Scientist: The target is a CGNR zinc finger domain-containing protein from Verrucosispora sioxanthis, or possibly one domain of it: MAARAAALANAQLDNLTDLQALLSDQPGLRATVTTADVHRQRLVRQHLRKVFDDVAAGQEQQVVQRLNTLLARYRVRPTITGTSPADWHISLAAPGTPSSVAYLAATVWGLAVWLCQRGIDRLGVCAEPHCHTVFLDHDSNRRRRFCSERCATRAHVRAHRARQRATRS

The starting minibinder is: DVDSLPLTPRDRRIARRYVERGYRILASDAELDPRTNILRVMILFAEPDDPPGGPELVLFMVPED

The predicted pose of the binder on its target:
């Protein structure tokens, strides 16, 4: 679910078709979403982007506060369910949570778990100025700066040209 | 389908009981913790017709082997 948080944070969500494309690997849920769900997904996208922006800004306390607020807002409330010990298990979403909200609860929870298990510096925002792509850093390197090799190459070329102009003066 | 999910026999039995009670899988995901090799499996179950219990979002923790 952490990867779904990054995908949502990066998604174009202008209409229902965009949301359905985002859910292409979840055909059951894709079939149930409506135009109202587009608005809800946009709000979560905004909040998730702020989490990544807080990481990039070194705002560790704000990252935790924002994620905890999101966990509460999307009704992540782990409970034991089941009629006997043989079938006791965890339900993550509060009772009565609609399916579209429960999916968002799972998404936020997945990002929160990622933060706790892999560390805060594994959430990244692309350093290329016109690319606002967020990413999860799976590599062993301390901090990945760019979402892709394409963006890294563009940044290197721009820096080289700037150094050439500075040496001319 | 429950049988295609990477679950222990116990957790698969629990998931089958949801399906037997009329729930269907709307969404599922599995995510590996690389430090512990524990696989987190999340399943969103929903009844298509009547919501008196509502949808269920369940989590299973599947250890290595």

Colleague: Every structure and every change in binding here comes from a model's prediction, with no lab measurement behind it.

Scientist: The first candidate combines R10K, A27L and D29L. What do those binder residues touch?

Colleague: Arg10 hydrogen-bonds to the target's backbone at Pro85, Ala86 and Trp88. On the binder's first strand, Ala27 rests against the target's Gln26 and Tyr103, while Asp29 hydrogen-bonds to its Met1 backbone and pairs with Arg4. The model finds this candidate much less likely to bind and cannot place it reliably. Lost polar bonds or crowding could be responsible.

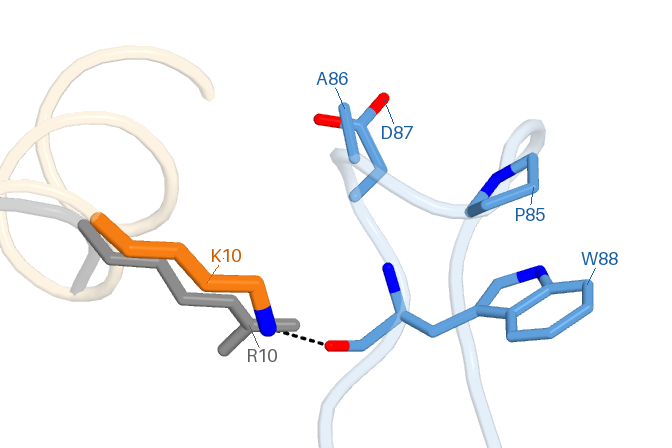
R10K beside target residues Pro85 to Trp88, with the old side chain gray, the new one orange and the target's residues blue. Throughout, dashed lines are the polar contacts of just the one model drawn; the description keeps to bonds found in a majority of the models.

Scientist: What about M42V with P55S?

Colleague: Met42, on the binder's second strand, contacts the target's Met1, Leu92, Ala106 and Trp109. Pro55, on the third, lies against its Thr97, Pro98 and Ser99. This pair is more likely to bind, by the model, and becomes the current lead. Val42 keeps only Met1, while Ser55 forms a backbone hydrogen bond with Thr97. Serine has the backbone NH that proline lacks, which may help, though neither mutation is tested alone.

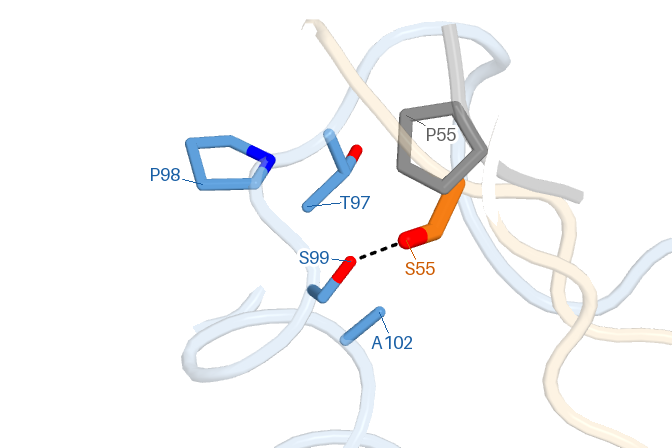
P55S with the target's Thr97, Pro98, Ser99 and Ala102.

Scientist: And R13W, in the binder's helix?

Colleague: Arg13 hydrogen-bonds to the backbone of the target's Ala86. Predicted binding becomes far less likely, with no dependable pose. A rigid indole probably cannot replace arginine's flexible reach and positive charge beside the target's Asp87.

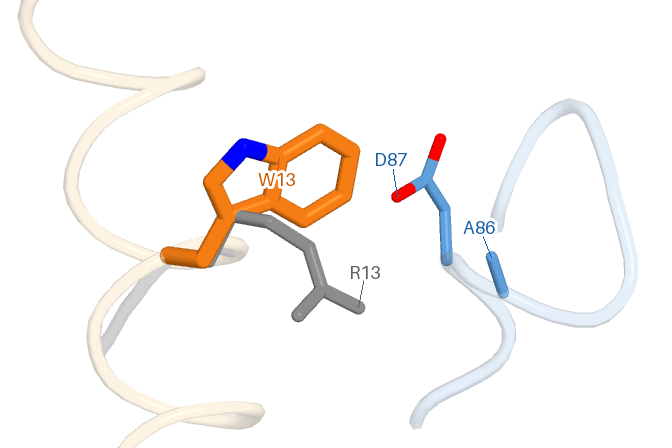
R13W overlaid on the current lead's pose, near the target's Ala86 and Asp87.

Scientist: How does R40K fare?

Colleague: Arg40, on the second strand, leans on the target's Val113. The predicted chance of binding hardly moves, so the current lead stays. Lys40 keeps that contact and adds a hydrogen bond to the target's Gln117, but the two long, positive side chains seem interchangeable.

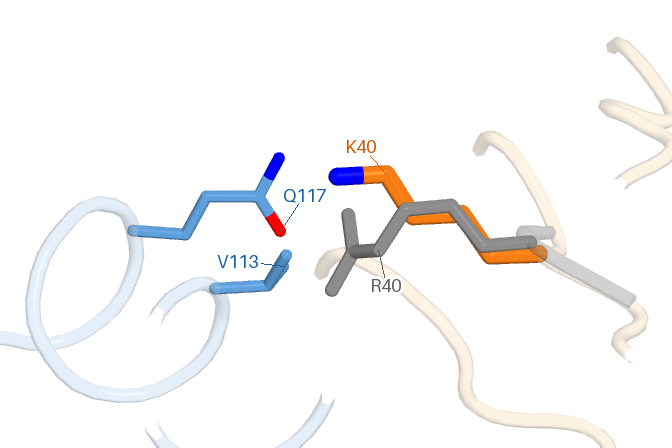
R40K with the target's Val113 and Gln117.

Scientist: Suppose we pair D29W with L57F.

Colleague: Asp29 holds the target's Met1 and Arg4. Leu57, on the third strand, makes backbone bonds with its Ser91 and Leu92 and nestles against Leu92, Ala93 and Ala106. By the model, binding is much less likely, and no clear complex emerges. Either ring may be too bulky, and Trp29 also gives up a negative charge.

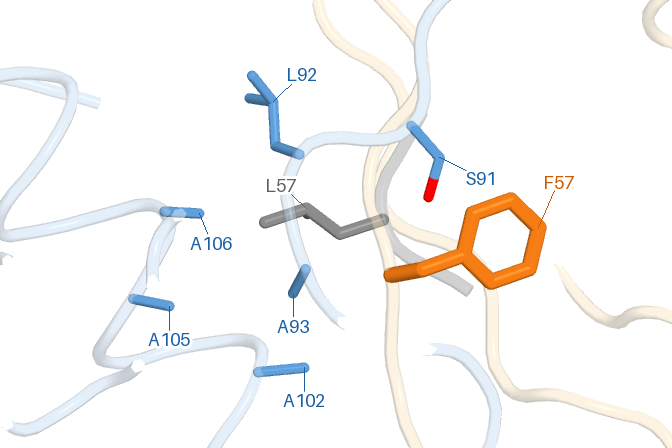
L57F overlaid on the current lead's pose, among the target's Ser91, Leu92, Ala93 and Ala106.

Scientist: What happens with L26E?

Colleague: Leu26, on the first strand, touches the target's Gly28, Leu29 and Thr32, with a backbone bond to Leu29. This candidate is predicted to be less likely to bind. Glu26 still reaches Gly28 and Leu29, but the binder's Ala27 and Ser28 lose the target's Gln26, and Ala27 also loses Tyr103. A charge on this patch probably unsettles the neighboring stretch of strand.

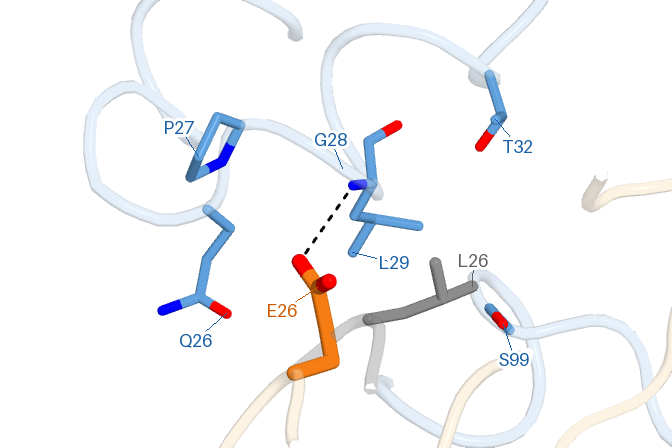
L26E with the target's Gln26, Gly28, Leu29 and Thr32.

Scientist: Take R13L, R17Y and P34M together.

Colleague: In the helix, Arg13 bonds to the target's Ala86 and Arg17 forms a salt bridge with its Asp87. Pro34, in a binder loop, sits against the target's Arg118. The model rates the trio far less likely to bind and leaves its position uncertain. Removing two positive charges near Asp87 is a plausible cause, in line with R13W, although Met34 may contribute.

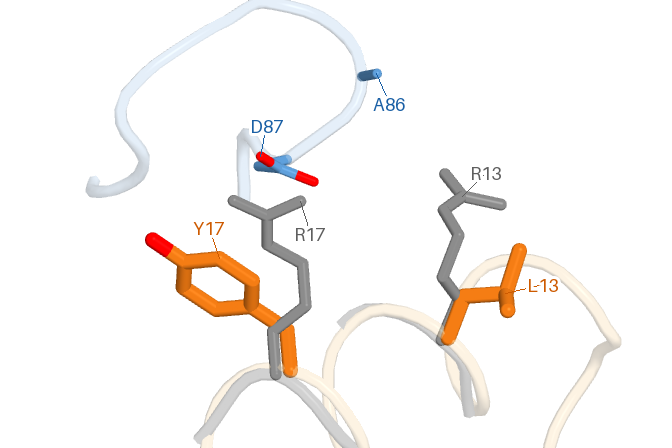
R13L and R17Y overlaid on the current lead's pose, by the target's Ala86 and Asp87.

Scientist: What does S55R do?

Colleague: Ser55 has its backbone bond with the target's Thr97 and touches Ser99. Arginine makes binding much less likely in the prediction, with no settled arrangement. Since both proline and serine fit, this spot may only have room for something compact.

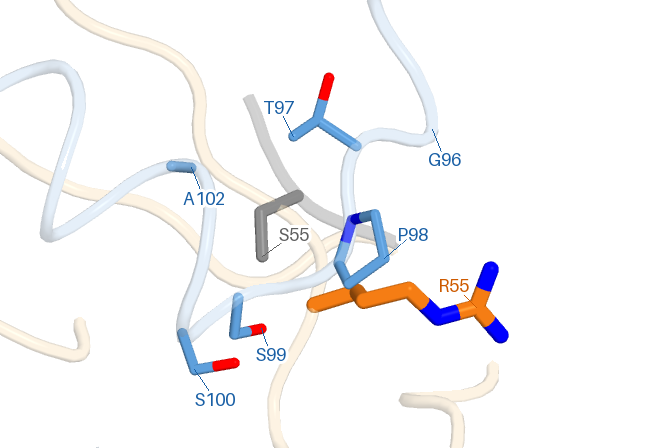
S55R overlaid on the current lead's pose, near the target's Thr97, Pro98 and Ser99.

Scientist: And D29F by itself?

Colleague: It replaces the aspartate that engages the target's Met1 and Arg4. The candidate is far less likely to bind, according to the model, which finds no convincing pose. Phenylalanine offers neither charge nor side-chain hydrogen bonds. Losing those could also explain the candidates carrying Leu29 and Trp29.

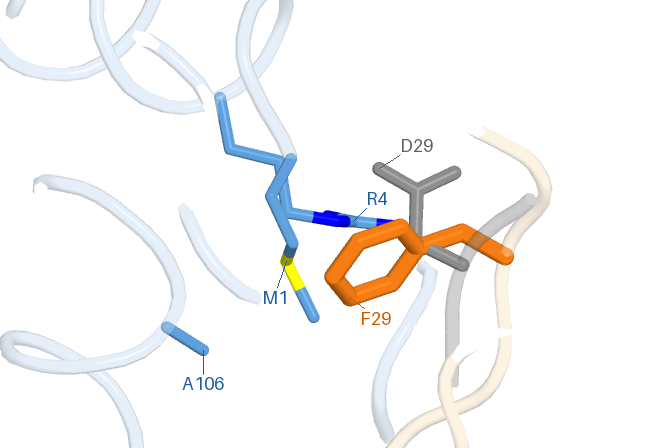
D29F overlaid on the current lead's pose, with the target's Met1, Arg4 and Ala106.

Scientist: How about R40Q?

Colleague: Arg40 still rests on the target's Val113. With glutamine, the model judges binding more likely, making this the current lead. Gln40 touches the target's Met1 and hydrogen-bonds to Trp109, and the binder's Glu56 picks up a bond to Ser91. A shorter, neutral amide seems to suit these largely nonpolar surroundings better than arginine or lysine.

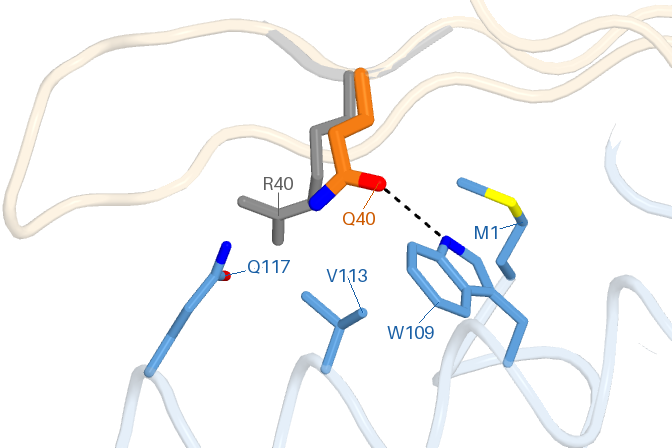
R40Q with the target's Met1, Trp109, Val113 and Gln117.

Scientist: What comes of E31Q, L32F and E64Q?

Colleague: On the first strand, Glu31 only grazes the target's Met1, Ala2 and Trp114, and Leu32 brushes its Arg118. Glu64, in the binder's tail, has no lasting contact. The combination is more likely to bind, by the model, and takes over as the current lead. Gln31 lies against the target's Met1 and Gly110 and hydrogen-bonds to the backbone of Ala2 and Gly110. Phe32 bonds to Arg118 through its own backbone, while Gln64 stays free. An amide can donate hydrogen bonds where a carboxylate cannot, which may matter, but the credit cannot be divided.

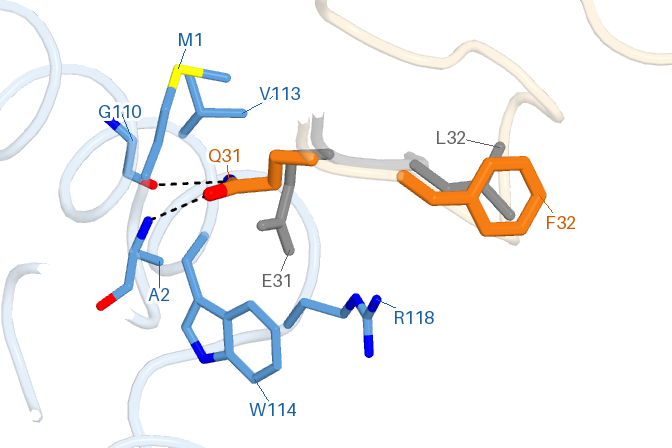
E31Q and L32F with the target's Met1, Ala2, Gly110, Trp114 and Arg118.

Scientist: Consider Q40V, L44T and L59I.

Colleague: Gln40 bonds to the target's Trp109, and Leu44, on the same strand, covers its Ser99 and Tyr103. Leu59, on the third strand, contacts the target's Ile90, Leu92 and Trp109, with a backbone bond to Ile90. Binding comes out much less likely in the model. Ile59 preserves those contacts, but Val40 touches only Met1 and Thr44 just skims Ala102. That suggests the lost hydrogen bond and the lost packing on Tyr103 as causes, without separating them.

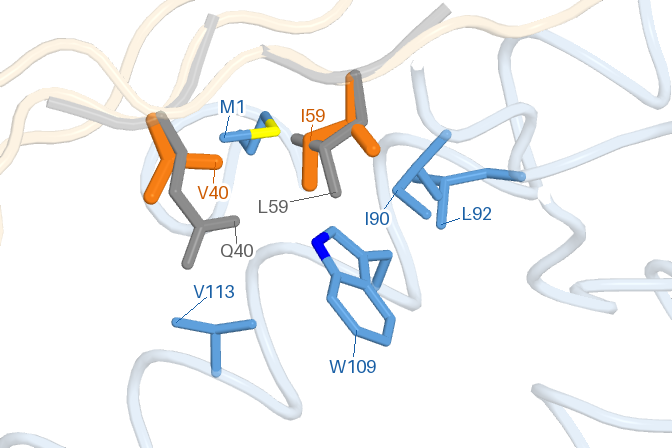
Q40V and L59I with the target's Met1, Ile90, Leu92, Trp109 and Val113.

Scientist: And L59N alone?

Colleague: Leu59 sits in that hydrophobic cluster of the target's Ile90, Leu92 and Trp109. Asparagine leaves the binder less likely to bind, the model says. The backbone bond survives, but both Asn59 and the binder's Gln40 lose Trp109. A small polar side chain probably fills the cluster poorly.

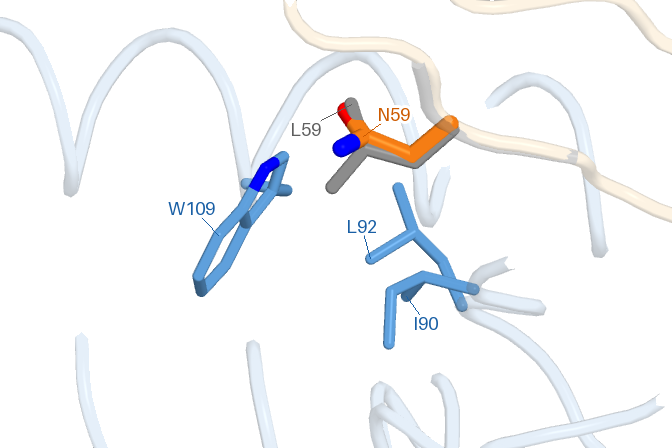
L59N with the target's Ile90, Leu92 and Trp109.

Scientist: What about reversing a charge with E56R?

Colleague: Glu56, on the third strand, hydrogen-bonds to the target's Ser91. The modelled likelihood of binding is about the same, and the current lead stands. Arg56 trades that bond for contact with the target's Pro95, so the bond appears dispensable.

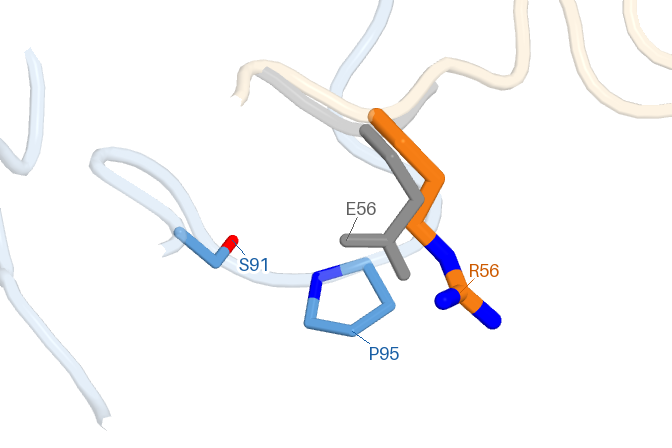
E56R with the target's Ser91 and Pro95.

Scientist: And E56R together with E47D?

Colleague: Besides Glu56 and its bond to Ser91, this changes Glu47, a loop residue with no stable target contact. Again the prediction is essentially unchanged, and neither mutation is kept. Both new residues lack steady contacts, which suggests these positions contribute little.

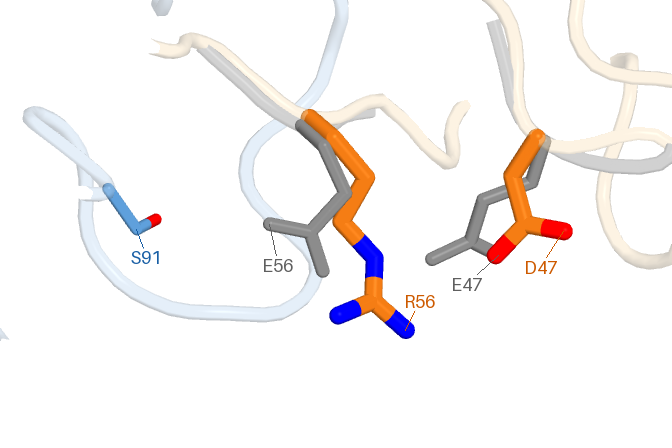
E56R and E47D, with the target's Ser91.

Scientist: How do M61L and D65N fare?

Colleague: Neither Met61, on the third strand, nor Asp65, at the binder's end, touches the target consistently. The candidate is about as likely to bind as the current lead, by the model, so it is not adopted. The replacements also stay clear of the target, which probably explains it.

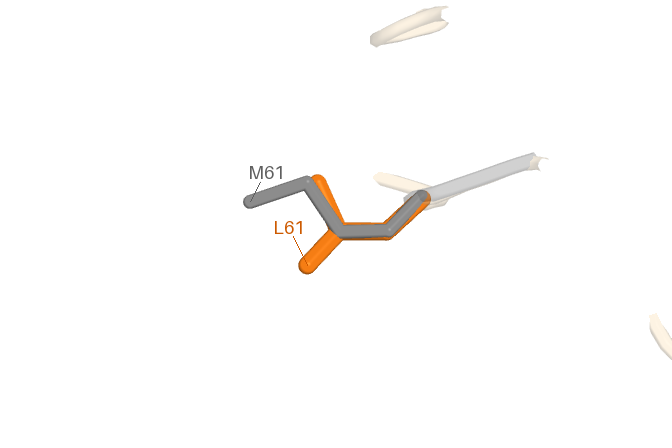
M61L, with no target residue close enough to be drawn.

Scientist: Which design is best overall?

Colleague: The one carrying E31Q, L32F, R40Q, M42V, P55S and E64Q. It has a confidently modelled interface and is predicted to be far more likely to bind than the start: DVDSLPLTPRDRRIARRYVERGYRILASDAQFDPRTNILQVVILFAEPDDPPGGSELVLFMVPQD

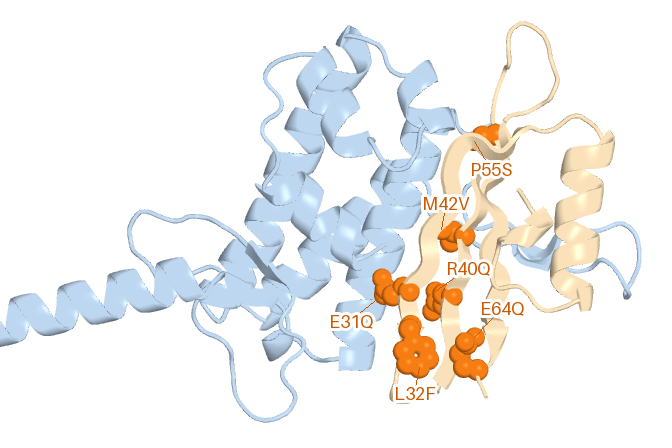
The final complex, with the target pale blue, the binder pale orange and the side chains that differ from the start as orange spheres.

Scientist: So what does this target want from a binder?

Colleague: The predictions favor keeping the helix's Arg10, Arg13 and Arg17 against the target's loop from Pro85 to Trp88, though only Arg13 is tested alone. They favor a third strand that pairs with the target's Ile90 and Leu92, with a compact residue at binder position 55 and leucines at 57 and 59. The binder's Leu26 and Leu44 provide further nonpolar packing. Around the target's Met1, Trp109 and Gly110, the preference is polar: aspartate at binder position 29, glutamine at 40 and probably glutamine at 31.

The predictions argue against hydrophobic replacements at binder positions 13 and 29, a long side chain at 55, a negative charge at 26 and a small polar residue at 59. Positions 47, 56, 61 and 65 tolerate the changes tried.